Fitting a nanobody to ribosomal protein L29

A surface crowded with charges is hard to grip, because its polar groups are already well served by water and a binder must replace whatever it displaces. The site on 50S ribosomal protein L29 from Hyphomicrobiales posed this problem, with acidic and basic side chains lying among a few leucines on its helices.

The target sequence was: MSTSRRQMDRILDKSEMELVDQTRHPALGEIAGKDLAKLIKLLRERRDRARDIAKSQRRNVRGKGTGTAKEGAERGNKEKMSVLSQALQRANKEAARRVNAEA

The starting nanobody was: QVQLQESGGGLVQPGGSLRLSCTASESDYLIMSMGWYRQISGKERELVARIRTSGSSTDYSDSVKGRFTITRDNTKNTVYLQMNSLKRGDTAVYYCNANVMRSRDSLDIWGQGTQVTVSS

Modelled complex:
């Protein structure tokens, strides 16, 4: 992970931090398969929301508002999207590992 | 909604043992932790033991360390509290708790409570 714990605390709310923490070992290796699927779904929903908000903010910058304030809000949501995408990648890699191990 | 099915409890002599169990119903919510709190008569509800569903991290109040053990059955959303070397001061209503993650927030779910009485 490239984002520090202190930076994640600034970017993520508490529930998002708890989800991201579940994508770290040893927790990730210990989570049951049905719960891993739920974790992946929750991470994807939060990542997609951050992406949709950032996309909306980008459109507004071109046509309707001050660039500085909206660029700051867009950057915060892009950072959140990046952290959640990395957590999602870790969870998806673990799910794929389990499928391969069962084969 | 997640519901908690509690069992165990009852009357026991000092030095005795009891085992509590708590099962969370299946749901789309992710359970982050489960455990027990207790309410001694005239006091506020306090943590007894908690276990996270991943990492197997446990927390115990100082008053029960070494005497109580919380364990989890990953396949059944069930936790157990083994209570050994019970003391009269352990008399309380014990409430199962589950912390669950929803799409936008987390929520604490509580059981109805189970009476544990330590008396000779």
């Amino acid at each position: 992970m490239s984002t520090s714990r202190r930076q994640m605390d600034r970017i993520l709310d508490k529930s998002e931090m708890e989800l991201v923490d579940q994508t770290r070992h040893p927790a990730l290796g210990e989570i049951a398969g049905k719960d891993l699927a739920k974790l992946i779904k929750l991470l994807r929903e939060r990542r997609d929301r951050a992406r949709d908000i950032a996309k909306s903010q980008r459109r507004n910058v071109r046509g309707k508002g001050t660039g500085t304030a909206k660029e700051g809000a867009e950057r915060g949501n892009k950072e959140k999207m990046s952290v959640l995408s990395q957590a999602l990648q870790r969870a998806n890699k673990e799910a794929a590992r389990r499928v391969n191990a069962e084969a | 909604q997640v519901q908690l099915q509690e069992s165990g409890g009852g009357l026991v002599q000092p030095g005795g043992s009891l085992r509590l169990s708590c099962t969370a119903s299946e749901s789309d919510y992710l359970i982050m932790s489960m455990g027990w709190y207790r309410q001694i008569s005239g006091k506020e509800r306090e943590l007894v033991a908690r276990i996270r569903t991943s990492g197997s991290s446990t927390d115990y109040s100082d008053s029960v360390k070494g005497r109580f053990t919380i364990t989890r059955d990953n396949t059944k959303n069930t936790v157990y509290l083994q209570m050994n070397s019970l003391k009269r001061g352990d008399t309380a209503v014990y409430y199962c708790n589950a912390n669950v993650m929803r799409s936008r927030d987390s929520l604490d779910i509580w059981g109805q409570g189970t009476q544990v009485t330590v008396s000779s």

Every structure and binding outcome here was predicted from computer models of the complex, and none was measured. Each trial made one or more swaps in the nanobody and was compared with the working design, the best version up to that point.

The first trial made the swap S27N in CDR1, the first of the nanobody's binding loops, where serine had a backbone hydrogen bond with target K38. The change was expected to make little difference, so serine stayed. Asparagine kept the same bond, which suggested that this link depended little on which small polar side chain was present.

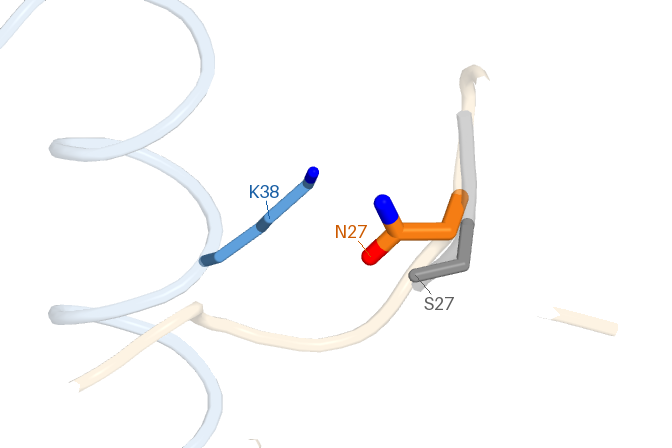
S27N beside target K38, with the old side chain in gray, the new one in orange and the target in blue. In every panel, a dashed line is a polar contact in that particular model; the text follows the consensus of the predictions, so the two can differ.

Trial 2 tried S56I in CDR2, where serine had a backbone hydrogen bond with target E30. This was expected to help, and it entered the working design. Isoleucine lay against target P26, A27 and E30, and salt bridges appeared from binder R52 to target E18 and from binder R72 to target D35. The larger nonpolar side chain probably gave the loop more surface to rest on.

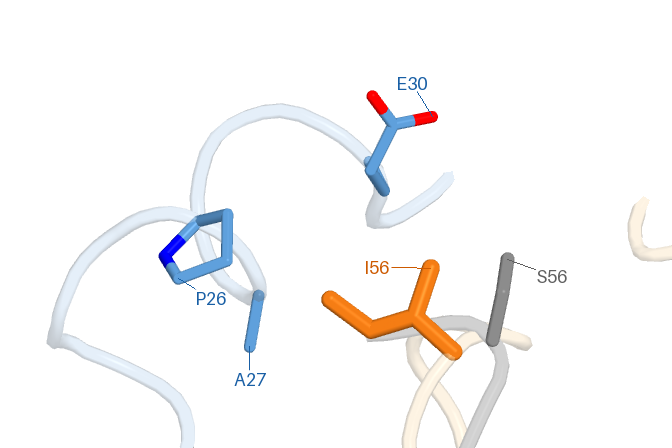
S56I with target P26, A27 and E30.

In trial 3, R52Y replaced the CDR2 arginine that now formed a salt bridge with target E18. It was expected neither to help nor to hurt, and was not kept. Tyrosine only grazed target Q22, so the lost bridge had apparently been worth little, as is common for ion pairs that compete with water.

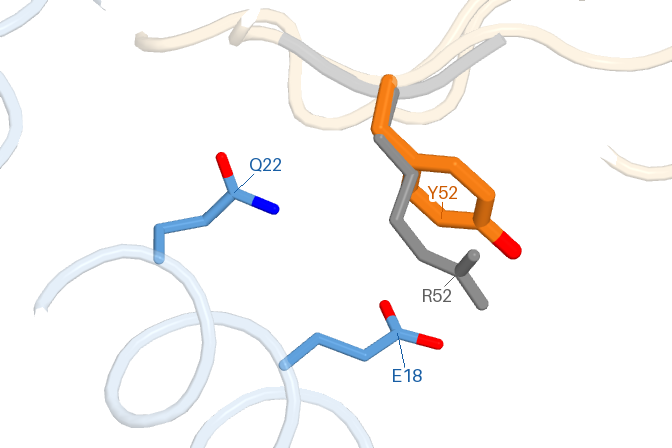
R52Y with target E18 and Q22.

Trial 4 combined E26M and L30F in CDR1. The glutamate had a salt bridge with target K34, and the leucine nestled among target D35, K38, L39 and L42. The pair was expected to hurt and was dropped. Methionine scarcely reached K34, while phenylalanine kept the leucine's partners and added target L19 and Q22. Either the lost charge pair or the bulk of the ring could have been responsible.

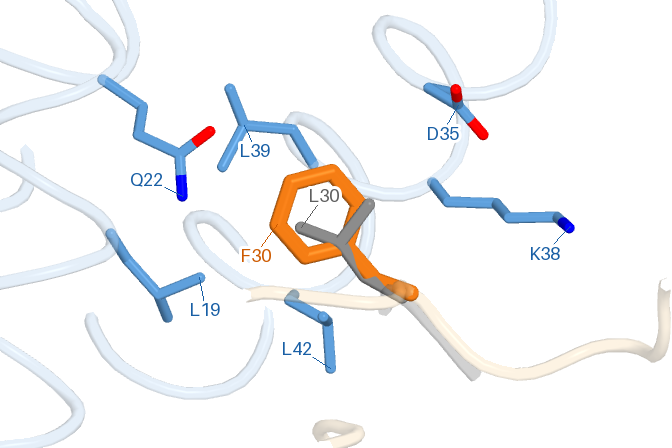
L30F among target L19, Q22, D35, K38, L39 and L42.

Trial 5 moved to CDR3 with R104Y, at an arginine that only brushed target R46 and R49 in the working design. Predicted binding was about the same, and arginine remained. Tyrosine rested against R49 and removed a positive charge from a basic neighborhood. Both looked favorable, and the contacts did not explain the lack of benefit.

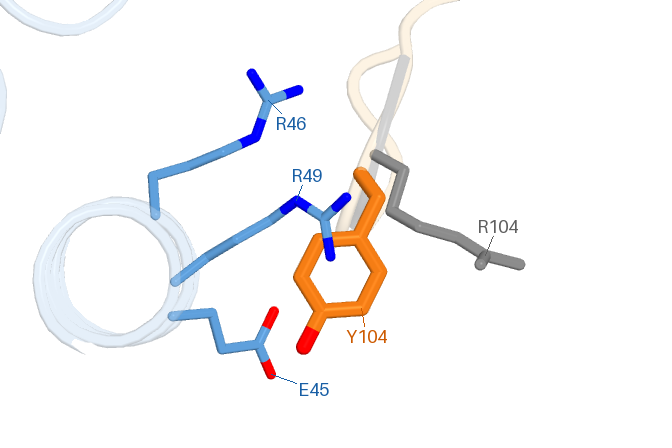
R104Y near target E45, R46 and R49.

Trial 6 made M101E in CDR3, where methionine lay against target S15, L19 and L42. The swap was expected to hurt, so methionine stayed. Glutamate formed a hydrogen bond with S15 and a salt bridge with target R46, but it left L42 and came close to the like charge of target E18. The salt bridges of binder R52 and R72 also disappeared. A carboxylate probably suited this partly nonpolar spot poorly, despite its new bonds.

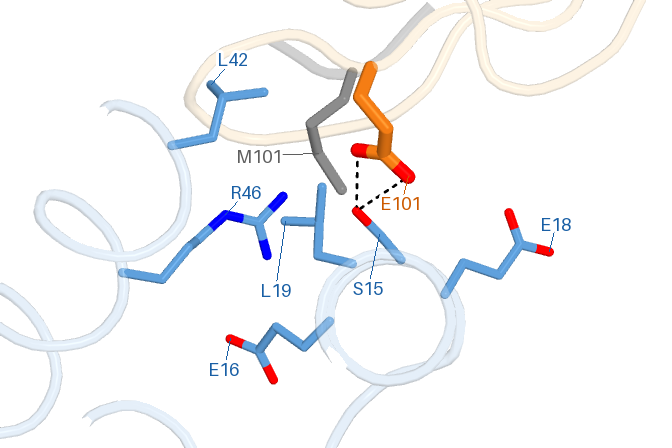
M101E with target S15, E18, L19, L42 and R46.

Trial 7 paired S54A with I56G in CDR2. The serine touched target A27, and the isoleucine covered target P26, A27 and E30. Together the swaps were expected to hurt, and neither was kept. Alanine touched target Q22 and A27, but glycine made no lasting contact. Although binder G55 gained a backbone hydrogen bond with target E30, the R52 and R72 salt bridges were lost. This trial alone could not apportion the damage.

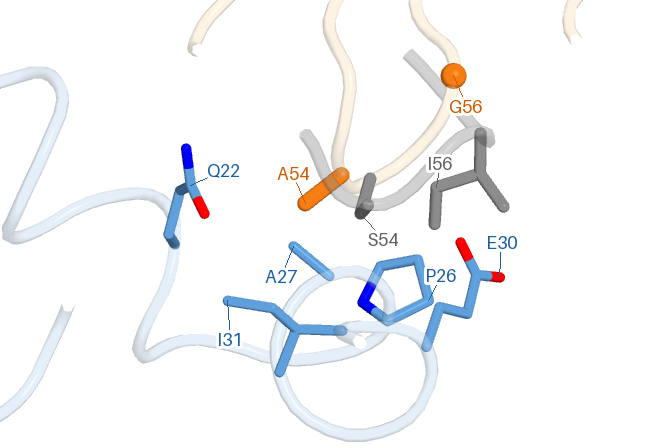
S54A and I56G with target Q22, P26, A27 and E30.

Trial 8 made I56G by itself, removing the same side chain from target P26, A27 and E30. This too was expected to hurt, and isoleucine stayed. Glycine again found no stable partner, and binder T53 and R72 lost their contacts with target D35. Removing the isoleucine was thus enough to do harm, probably through lost packing and a more flexible loop.

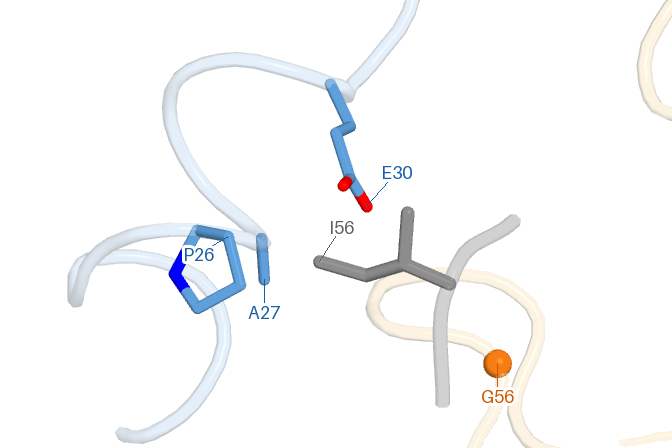
I56G with target P26, A27 and E30.

In trial 9, M32R changed a CDR1 methionine that sat against target E18 and L19. It was expected to hurt badly and was discarded. The variant could not be placed on the target with confidence, leaving no new contacts to interpret. Arginine might have seemed a natural partner for E18, but its large charged end may have been hard to accommodate beside L19.

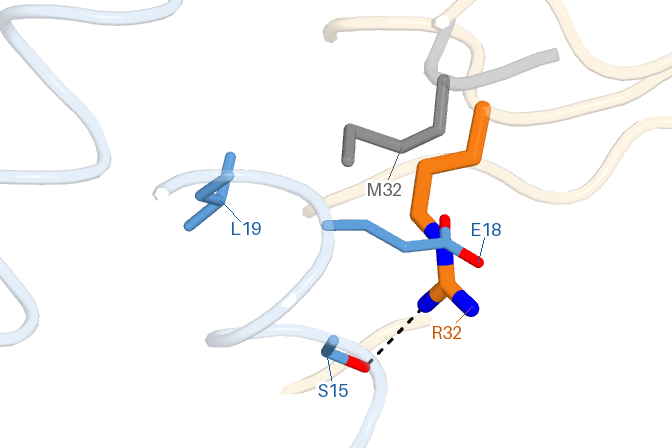
M32R with target S15, E18 and L19.

Trial 10 put two acids into CDR3, S103D and S106E. Binder S103 had a hydrogen bond with target E45 and a backbone hydrogen bond with target R46, while S106 just skimmed target S15. The combination was expected to help, and both swaps joined S56I in the working design. Aspartate formed a salt bridge with target K41, despite the like charge of E45 nearby, and glutamate hydrogen bonded to S15.

The contacts of CDR2 shifted as well, with packing gained on target E18, D21 and Q22 and lost on target P26, A27 and D35. The benefit could have come from either new polar link or from this reseating, so neither swap could be credited alone.

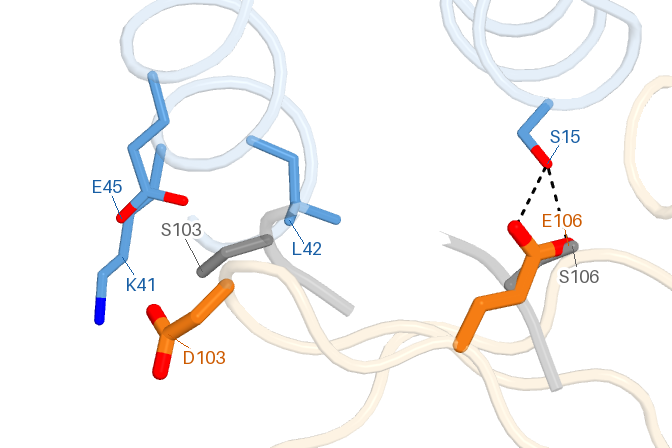
S103D and S106E with target S15, K41, L42 and E45.

Trial 11 combined I31L and E106D. The CDR1 isoleucine lightly touched target Q22, and the glutamate held its hydrogen bond with target S15. Conservative as they were, the swaps were expected to hurt greatly and were set aside. Leucine had no consistent contact, aspartate hardly reached S15, and binder M32 came away from target L19. The shorter acid may have lacked reach, or the altered branching at binder position 31 may have disturbed CDR1.

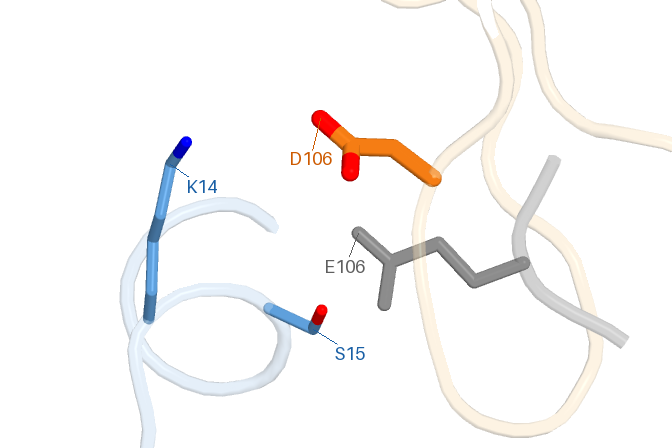
E106D beside target K14 and S15.

Trial 12 made L30P and D103S. The leucine sat among target D35, K38, L39 and L42, and the aspartate paired with target K41. This variant was expected to hurt severely, leaving the working design unchanged. Proline touched only L42, serine returned to its hydrogen bond with target E45, and binder Y29 lost its backbone bond with K38. Proline may have distorted CDR1, though the lost salt bridge could also have contributed.

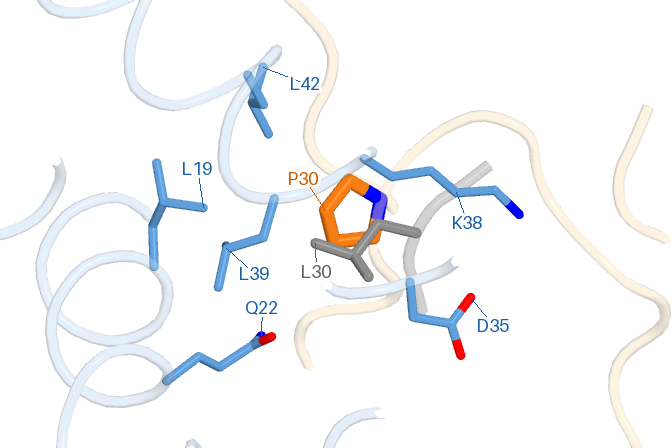
L30P among target L19, Q22, D35, K38, L39 and L42.

Trial 13 tried R52V, at an arginine that by now simply leaned on target E18. The swap was expected to help and was carried forward. Valine also lay against E18, so its own contacts did not explain the gain. Since tyrosine had earlier made no difference, one possibility was that the charge was dispensable and a compact side chain let CDR2 settle more comfortably.

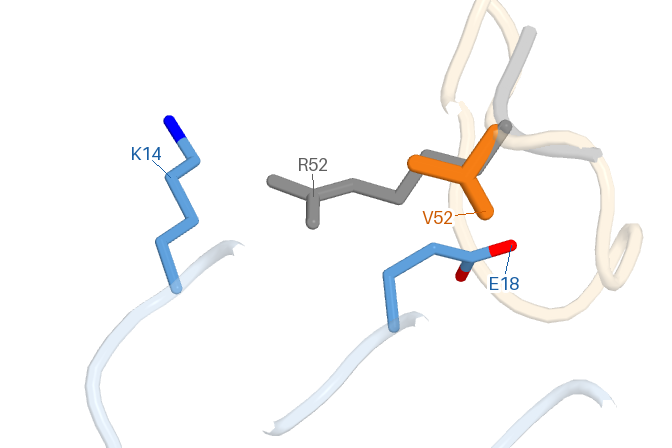
R52V with target K14 and E18.

In trial 14, S54G removed a CDR2 side chain whose surroundings had changed. The serine now had both side-chain and backbone hydrogen bonds with target E18 and lay against target D21 and Q22. Losing it was expected to hurt a great deal, so it stayed. Glycine made only glancing contact with target D21, Q22 and A27, and binder T53 lost its own backbone bond to E18. The small hydroxyl seemed to organize a network around that carboxylate.

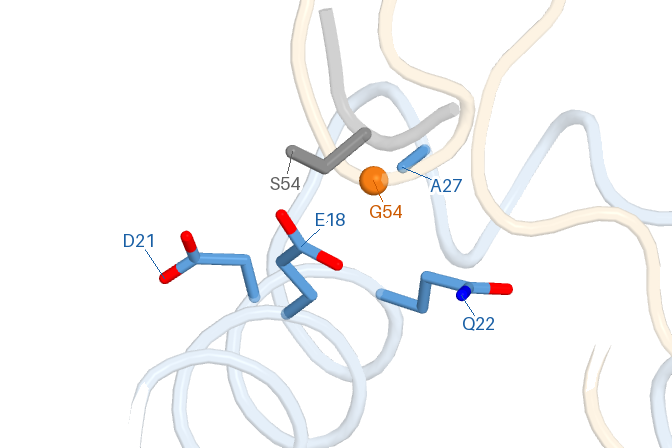
S54G with target E18, D21, Q22 and A27.

Trial 15 made D103I and E106Q. The aspartate bridged to target K41, sat near target E45 and had a backbone bond with target R46, while the glutamate bonded to target S15. Neutralizing both was expected to hurt, and the acids were retained. Isoleucine rested on E45 and kept the backbone bond, and glutamine hydrogen bonded to target S15 and E18. The K41 bridge was gone, however, along with contacts made by binder Y29, M32 and V52. Negative charge at one or both positions probably helped to seat the nanobody.

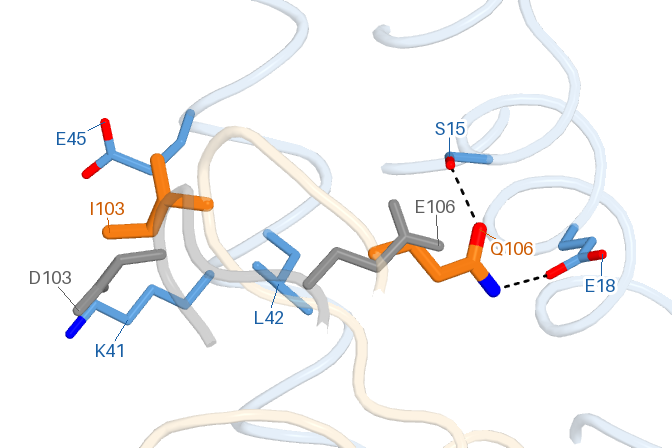
D103I and E106Q with target S15, E18, K41, L42 and E45.

Trial 16 joined S27F to L30R. The serine had its backbone bond with target K38, and the leucine contacted target D35, K38, L39 and L42. The pair was expected to hurt sharply and was rejected. No reliable bound arrangement emerged. Placing a charge beside the target's leucines and K38 was a plausible cause, but an effect of the phenylalanine could not be excluded.

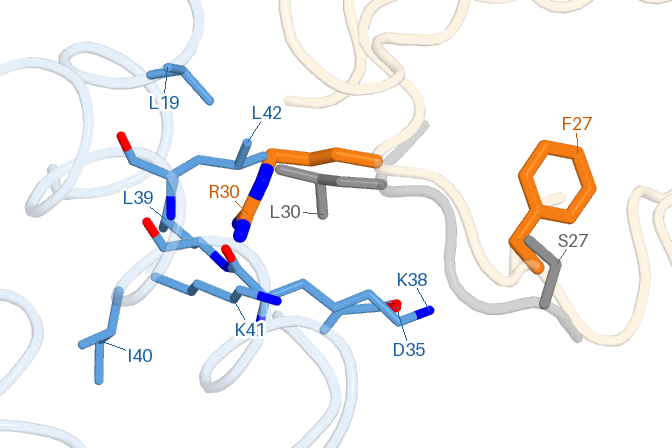
L30R and S27F, laid onto the earlier design's pose, with target L19, D35, K38, L39 and L42.

Trial 17 made S54K, at the serine bonded to target E18 and tucked against target D21 and Q22. Lysine was expected to hurt badly and was not adopted. Despite the two acids nearby, it ended up against target A27. Binder R50 gained a salt bridge with E18, but binder T53 and N74 lost their hydrogen bonds with target E18 and E30, respectively. Taken with the glycine result, this suggested that a short, well-placed hydrogen bond donor mattered more than opposite charge.

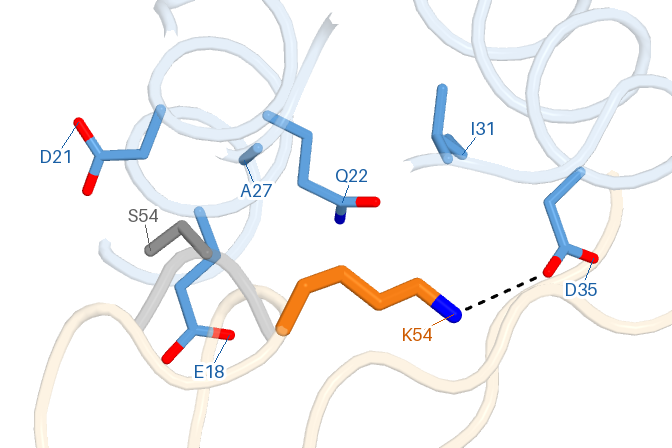
S54K with target E18, D21, Q22 and A27.

In trial 18, L30Y alone replaced the leucine lying among target D35, K38, L39 and L42. It was expected to hurt greatly, so leucine stayed. Tyrosine reached target L19 and hydrogen bonded to target Q22, but it left L42. Backbone bonds from binder Y29 to K38 and from binder T53 to target E18 also vanished. The ring probably made room for itself by displacing the loops, gaining local contacts at the expense of the overall fit.

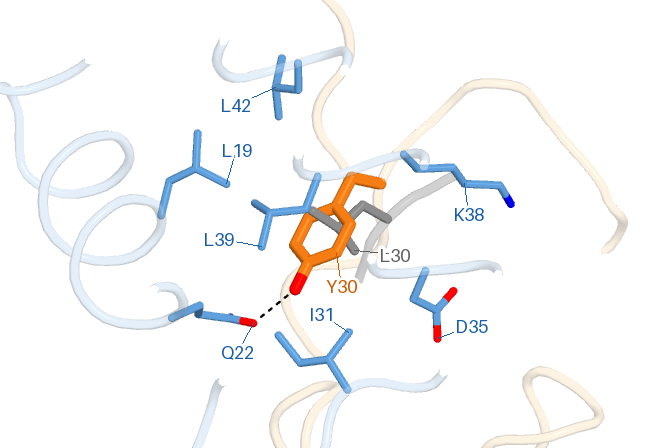
L30Y among target L19, Q22, D35, K38, L39 and L42.

Trial 19 combined L30I and I56R. The leucine still touched target D35, K38, L39 and L42, while binder I56 now rested on target D21. These swaps were expected to hurt and were left out. The new isoleucine retained only L39. Arginine lay against target D21 and R5, close to the positive charge of the latter. Poorer packing, repulsion or both could have accounted for the result.

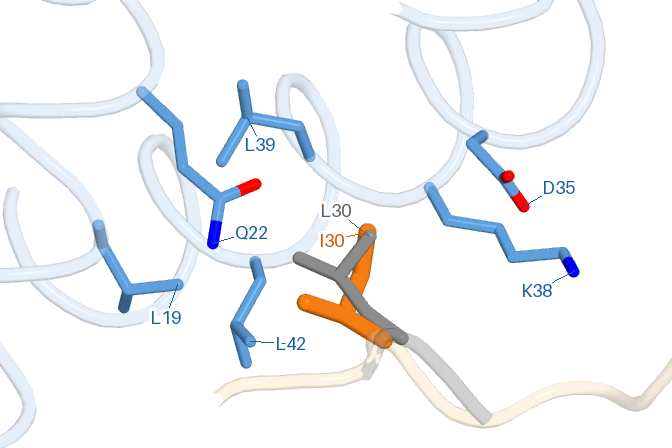
L30I among target L19, Q22, D35, K38, L39 and L42.

The best design overall was the one from trial 13, carrying R52V, S56I, S103D and S106E. It was predicted to bind far better than the starting nanobody, and its interface was modeled with confidence.

Its sequence was: QVQLQESGGGLVQPGGSLRLSCTASESDYLIMSMGWYRQISGKERELVARIVTSGISTDYSDSVKGRFTITRDNTKNTVYLQMNSLKRGDTAVYYCNANVMRDRDELDIWGQGTQVTVSS

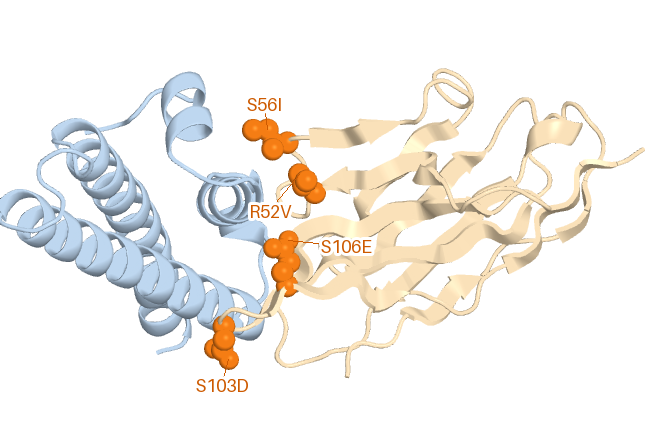
The whole final complex, with the target in pale blue, the binder in pale orange and the side chains that differ from the start as orange spheres.

Against this target, the predictions favored a nonpolar center, with binder L30 against target L39 and L42, M32 against target L19, and M101 against L42. Backbone bonds from binder S27 and Y29 to target K38 flanked it. In CDR2 they favored a compact valine at 52, an isoleucine offering packing surface at 56, and a serine at 54 that held target E18 together with the backbone of binder T53. In CDR3 they favored D103 and E106 as a pair, reaching target K41 and S15. Binder positions 27 and 104 were indifferent to the single swaps tried there.

The predictions argued against charge in place of either methionine, glycine at binder 54 or 56, and lysine at 54. Every variant that replaced binder L30 fared worse, although only tyrosine was tried alone. Overall they preferred aliphatic side chains of fitting size on the target's leucines and polar groups of suitable reach around them, and a new contact was of little use when it unseated the existing ones.